The target was an N-acetyltransferase domain-containing protein from Flavobacteriales.

Target sequence: MVIKISDFKEKDFSSVKNLLIDGFSKNFDNDINLNFINDQSNFGFVAVNNETIIGFASIHIIEKLNRRSCLIEDVVVDKNERGKGIGKLLIEHLINFSKSKSCDKIILNSKESNIPFYNKLGFVQNEIQMIIRN

Starting minibinder sequence: DEKLENVTEARIMHLDEGQPPKIFLIADGDSYLVPINFPVPPDQNYIDFEEAVAVAREAIAAQQ

All structures and all gains or losses in binding were computed predictions, and none was checked by experiment.

The first step, D30H, increased predicted affinity over the starting design. On the binder's third strand, Asp30 had formed a salt bridge with target Lys4. His30 gave up that charge pair, stayed against Lys4 and made a hydrogen bond to the backbone of target Ile5, apparently a favorable trade. This became the best design so far.

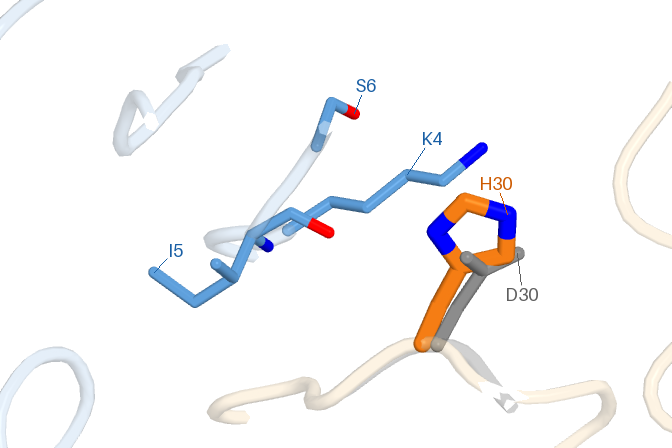
D30H beside target Lys4, Ile5 and Ser6, with the old side chain gray, the new one orange and target residues blue. In every panel, a dashed line is a polar contact in that particular model; a bond that most other predictions lack is treated as absent in the text.

Adding E2D/V34I increased predicted affinity again, and both substitutions were kept. In a binder loop, the shorter Asp2 preserved the salt bridge to target Lys4, while Ile34 on the third strand lay against target Val2, as valine had. Binder Leu33 gained contact with target Ile3, suggesting a closer fit between the strands, though neither substitution could be credited alone.

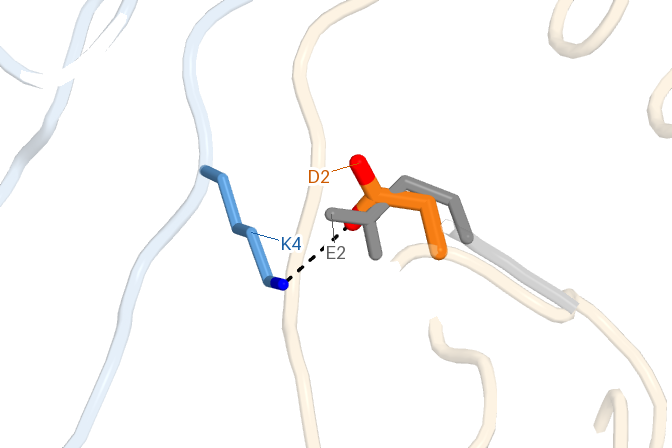
E2D beside target Lys4.

With S31F/L33F, predicted affinity decreased, and the pair was dropped. Both third-strand positions kept their backbone hydrogen bonds to target Ile5 and Ile3, and the rings reached more of the target helix. However, the hydrogen bond from binder Ser31 to target His93 disappeared, as did links from binder Arg11, His14 and Leu15 to target Glu92, Lys88 and Gly85, respectively. The added bulk may have displaced neighboring contacts.

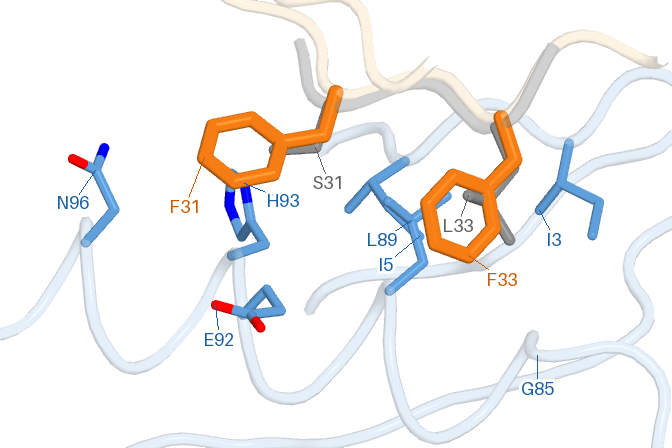
S31F/L33F near target Ile3, Ile5, Leu89 and His93.

M13W/F24H brought an increase in predicted affinity and was carried forward. On the binder's first strand, Met13 had touched only target Lys88, whereas Trp13 spread across Lys88, Leu89 and Glu92. On the second strand, Phe24 had covered target Leu89 and Glu92, but His24 only grazed Leu89. The broad indole plausibly took over this helical patch, offsetting the loss of binder Arg11's salt bridge and His14's backbone hydrogen bond, although the substitutions were not tested separately.

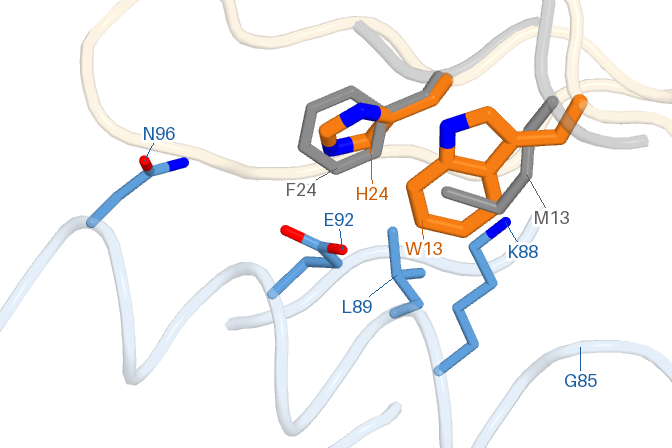
M13W/F24H near target Lys88, Leu89 and Glu92.

Predicted affinity decreased with W13M/I60M, so the best design so far stood. Binder Met13 again reached only target Lys88, while Met60 in the binder's helix kept isoleucine's contact with target Val2. Reduced coverage of the target helix seemed the likelier cause, even though binder Arg11 regained its salt bridge.

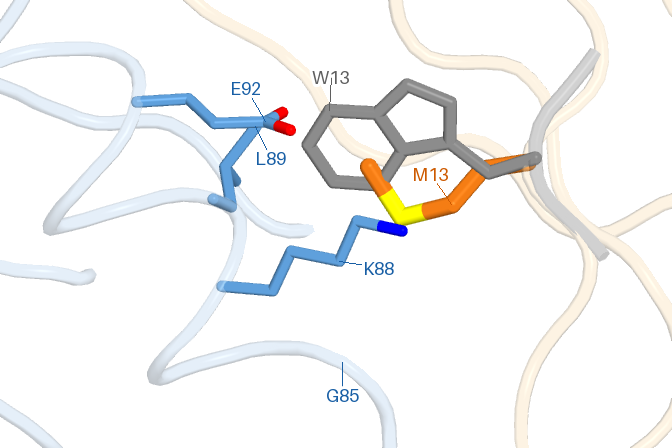
W13M near target Lys88, Leu89 and Glu92.

The single substitution Q63W decreased predicted affinity. Near the end of the binder's helix, Gln63 had rested against target Met1 and Val2 and hydrogen-bonded to the Val2 backbone. Tryptophan touched target Met1 and Asn50 but lost Val2 altogether, suggesting that a slim amide suited this exposed backbone better than a large ring.

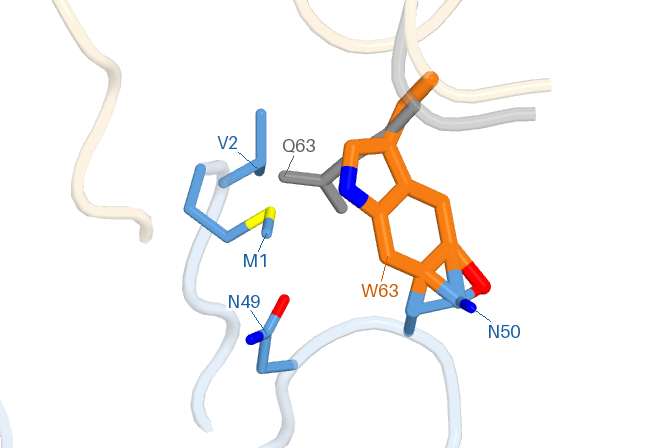
Q63W near target Met1, Val2, Asn49 and Asn50.

Q19L/A59W also decreased predicted affinity. Binder Gln19 had lain along target loop residues Gly83 and Lys84, whereas Leu19 only brushed Gly83. In the binder's helix, Trp59 made fuller contact with target Val2 than alanine had. Either hydrophobic side chain may have been a poor match for its surroundings, and neither was kept.

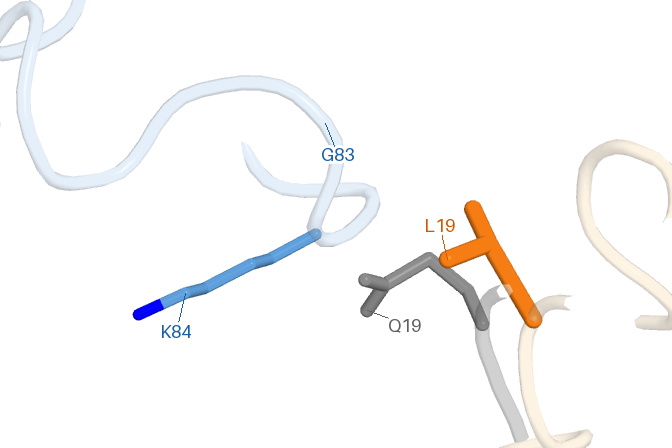
Q19L beside target Gly83 and Lys84.

The next step, K22D/Q63Y, produced a large decrease in predicted affinity. Lys22, on the binder's second strand, had donated a hydrogen bond to the backbone of target Lys84, which aspartate could not do. Binder Tyr63 bonded to the backbone of target Met1 instead of Val2. Binder Gln19 also left the target loop, and binder Asp16 lost its salt bridge to target Lys120, so the cost may have been spread over several sites.

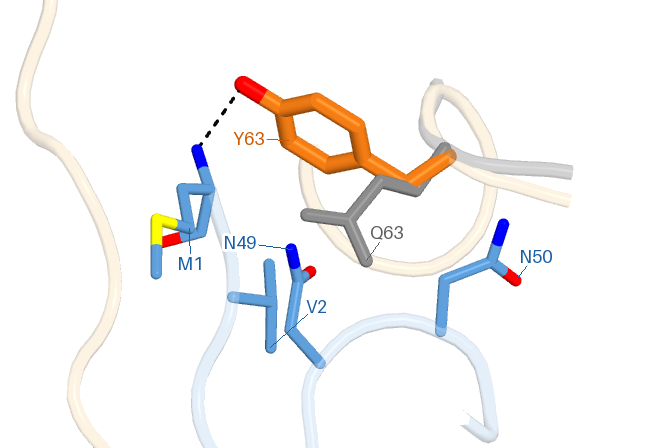
Q63Y near target Met1, Val2, Asn49 and Asn50.

K22R/A59Q left predicted affinity essentially unchanged and was not adopted. Binder Arg22 retained the positive charge but lost the hydrogen bond to target Lys84, and binder Gln59, like alanine, scarcely reached target Val2. That bond seemed dispensable here, perhaps offset by new contacts such as binder Leu15 against target Lys84.

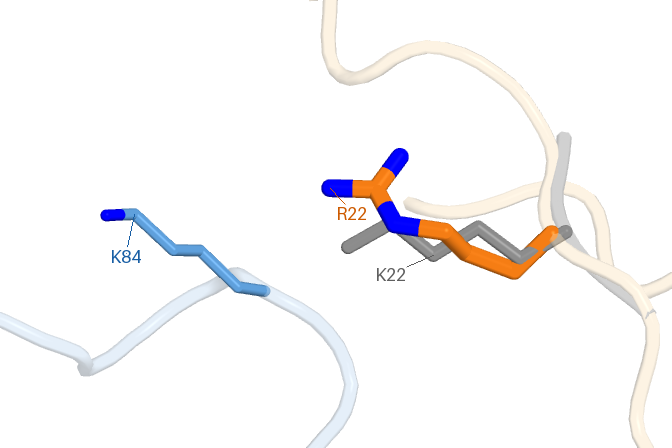
K22R beside target Lys84.

After H30D/L33I, predicted affinity decreased. Binder Asp30 recovered the salt bridge to target Lys4 at the expense of the hydrogen bond to Ile5, reversing the first step, which probably contributed. Binder Ile33 kept the backbone pairing with target Ile3 but no longer nestled against that residue as leucine had.

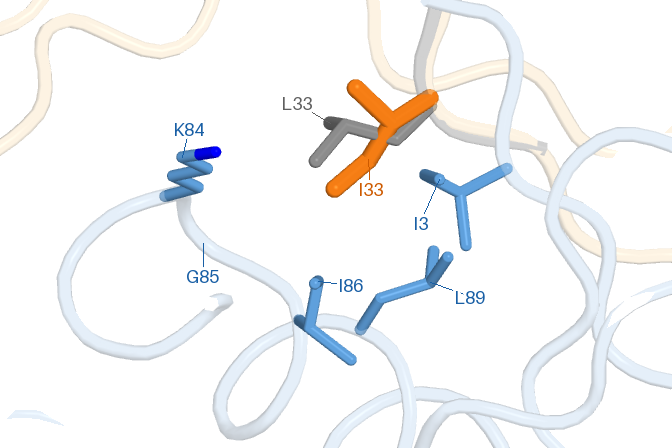
L33I near target Ile3, Gly85 and Leu89.

S31R/L33Y decreased predicted affinity sharply. The strand pairing survived, and binder Arg31 still hydrogen-bonded to target His93, but position 31 lost target Leu89 and position 33 lost target Gly85. Binder Trp13, Leu15 and Asp16 also parted from target Lys88, Gly85 and Lys120, respectively. The larger side chains may have wedged that side of the interface open.

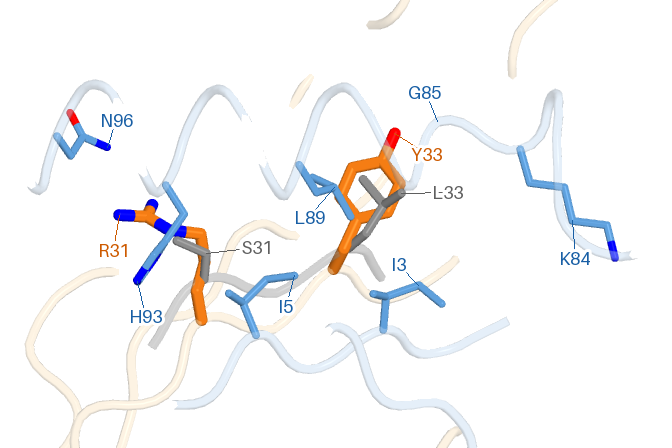
S31R/L33Y near target Ile3, Ile5, Gly85, Leu89 and His93.

Predicted affinity stayed about level with Q19G, and glutamine was retained. Removing this binder loop side chain ended its contacts with target Gly83 and Lys84, but binder Glu17 and Leu15 picked them up. Neighbors apparently could stand in for Gln19.

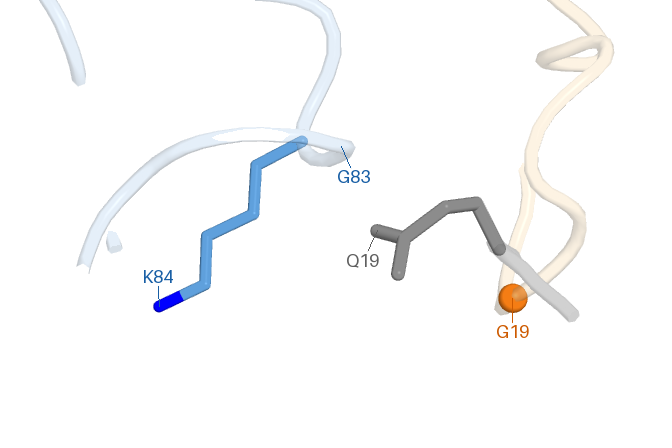
Q19G beside target Gly83 and Lys84.

W13F/H30E led to a steep decrease in predicted affinity. Binder Phe13 held target Lys88 and Glu92 but missed Leu89. Binder Glu30 lay against target Lys4 with neither histidine's hydrogen bond nor aspartate's salt bridge. Weakening the helix and strand contacts together could explain the size of the drop.

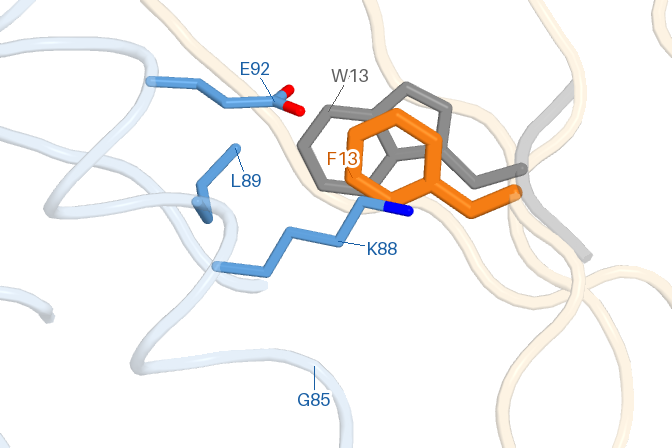
W13F near target Lys88, Leu89 and Glu92.

For W13H/L33F, the decrease in predicted affinity was also large. Binder His13 replaced tryptophan's broad coverage with a hydrogen bond to target Glu92, probably a poor exchange. Binder Phe33 remained on target Leu89 but shifted its packing from Ile3 and Gly85 to Ile5. The binder loop carrying Leu15, Asp16 and Gln19 lost contacts too, including the salt bridge to target Lys120.

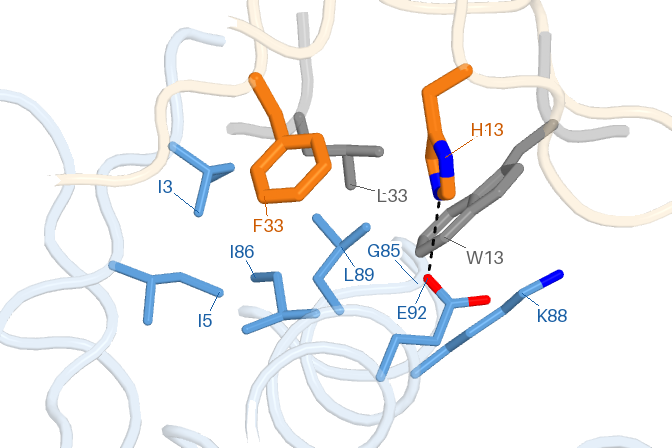
W13H/L33F near target Ile3, Ile5, Lys88, Leu89 and Glu92.

D1T made no appreciable difference to predicted affinity and was not kept. The binder's terminal Asp1 had only skimmed target Lys4, and threonine found no lasting partner, so there was probably little to lose.

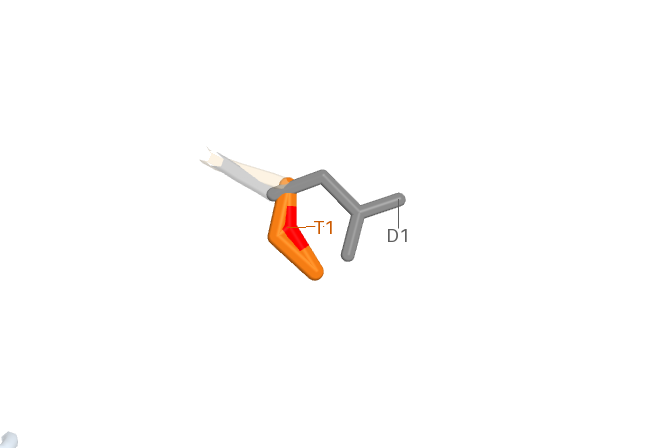
D1T, with no target residue near enough to be drawn.

Predicted affinity decreased with L15I/L33A. In the binder loop, Ile15 preserved leucine's contact with target Gly85. Binder Ala33 stayed paired with target Ile3 but fell short of Gly85 and Leu89, likely leaving a hydrophobic space underfilled. Binder Trp13 also slipped off target Glu92, and the salt bridge to target Lys120 broke.

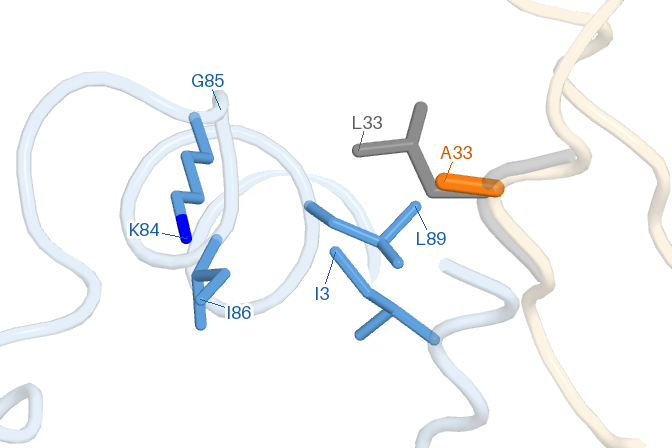
L33A near target Ile3, Gly85 and Leu89.

L15K/K22L likewise decreased predicted affinity. Binder Lys15 made only glancing contact around target Gly85, where leucine had sat, and binder Leu22 could not supply the hydrogen bond to target Lys84. With binder Asp16 and Gln19 also detached, the loop seemed to have loosened, possibly because the new lysine sat close to the target's own lysines.

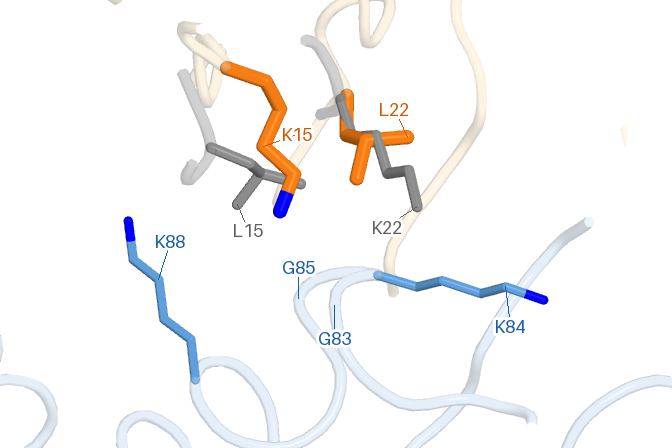
L15K/K22L near target Gly83, Lys84, Gly85 and Lys88.

Tried alone, L33F decreased predicted affinity. The ring touched the same target residues as leucine: Ile3, Gly85 and Leu89. The losses lay around it, where binder Leu15 left target Gly85, binder Lys22 lost its bond to target Lys84, and binder Ser31 left target Leu89. This suggested that the ring was accommodated at its neighbors' expense.

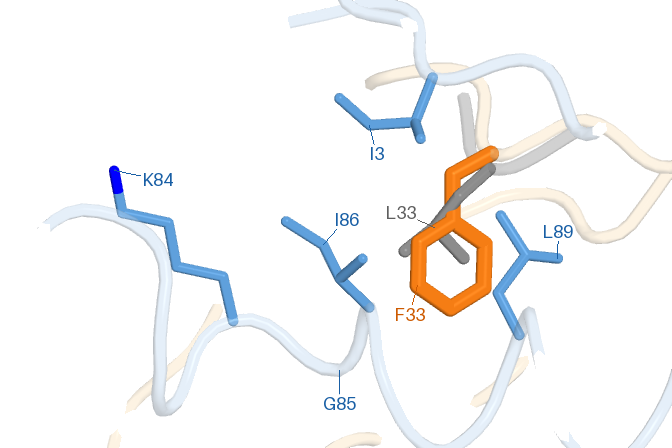
L33F near target Ile3, Lys84, Gly85 and Leu89.

Q19H/A59G gave a decrease in predicted affinity. The direct contacts did not explain it, since binder His19 still met target Gly83 and Lys84, and binder position 59 remained marginal to target Val2. Elsewhere, binder Asp16, His30 and Ser31 lost their links to target Lys120, Ile5 and Leu89, respectively. Glycine may have destabilized the binder's helix, but it was not tested alone.

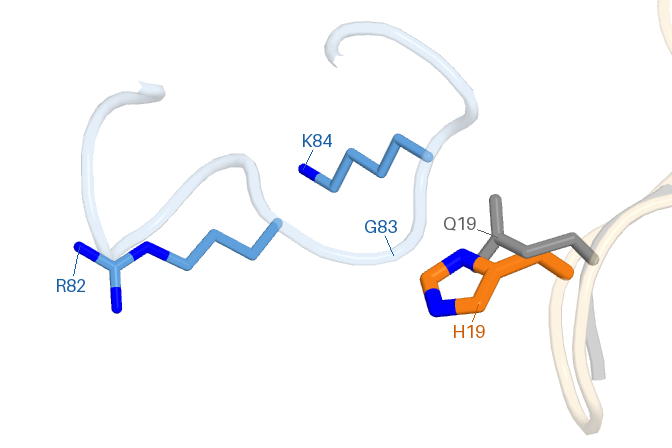
Q19H near target Arg82, Gly83 and Lys84.

The best design overall came from the fourth step and carried E2D/M13W/F24H/D30H/V34I. Its predicted affinity was far higher than that of the start, and its interface was modelled with confidence.

Final sequence: DDKLENVTEARIWHLDEGQPPKIHLIADGHSYLIPINFPVPPDQNYIDFEEAVAVAREAIAAQQ

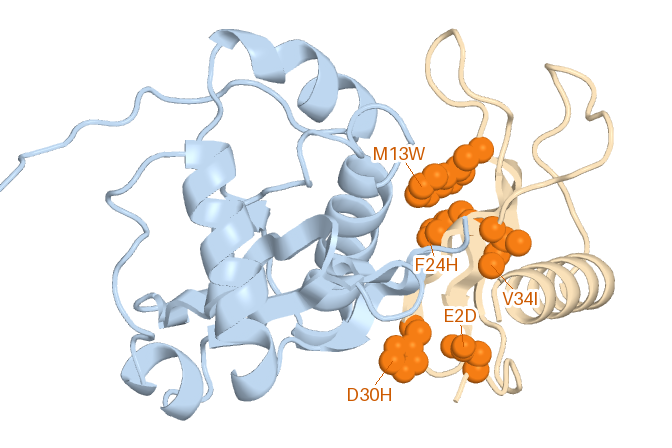
The final complex, with the target pale blue, the binder pale orange and side chains that differ from the start as orange spheres.

The predictions favored a binder strand that paired with the backbone of target Ile3 and Ile5 and carried compact side chains toward the adjacent helix. Leucine suited binder position 33, between target Ile3, Gly85 and Leu89. Phenylalanine there decreased predicted affinity on its own, and tyrosine, isoleucine and alanine did so in paired substitutions. Small, polar Ser31 served as the binder's partner for target His93, and His30 was preferred to an acid despite the nearby target Lys4. Over target Lys88, Leu89 and Glu92, the favored binder residue was a broad tryptophan at position 13, accompanied by His24.

At the edges, the favored binder kept an acid at position 2 for target Lys4, hydrophobic Ile34, Pro35 and Ile60 around target Val2, and the Gln63 amide for the Val2 backbone. It also held Leu15 against target Gly85 and Asp16 against target Lys120. Every variant that lost this salt bridge had lower predicted affinity, although Asp16 itself was never substituted. The binder tolerated threonine at position 1, glycine at 19, and arginine at 22 together with glutamine at 59. The predictions argued against bulky residues at binder positions 31 and 33, smaller ones at 13, aromatic rings at 63 and loss of the positive charge at 22, with much of that evidence coming from paired substitutions.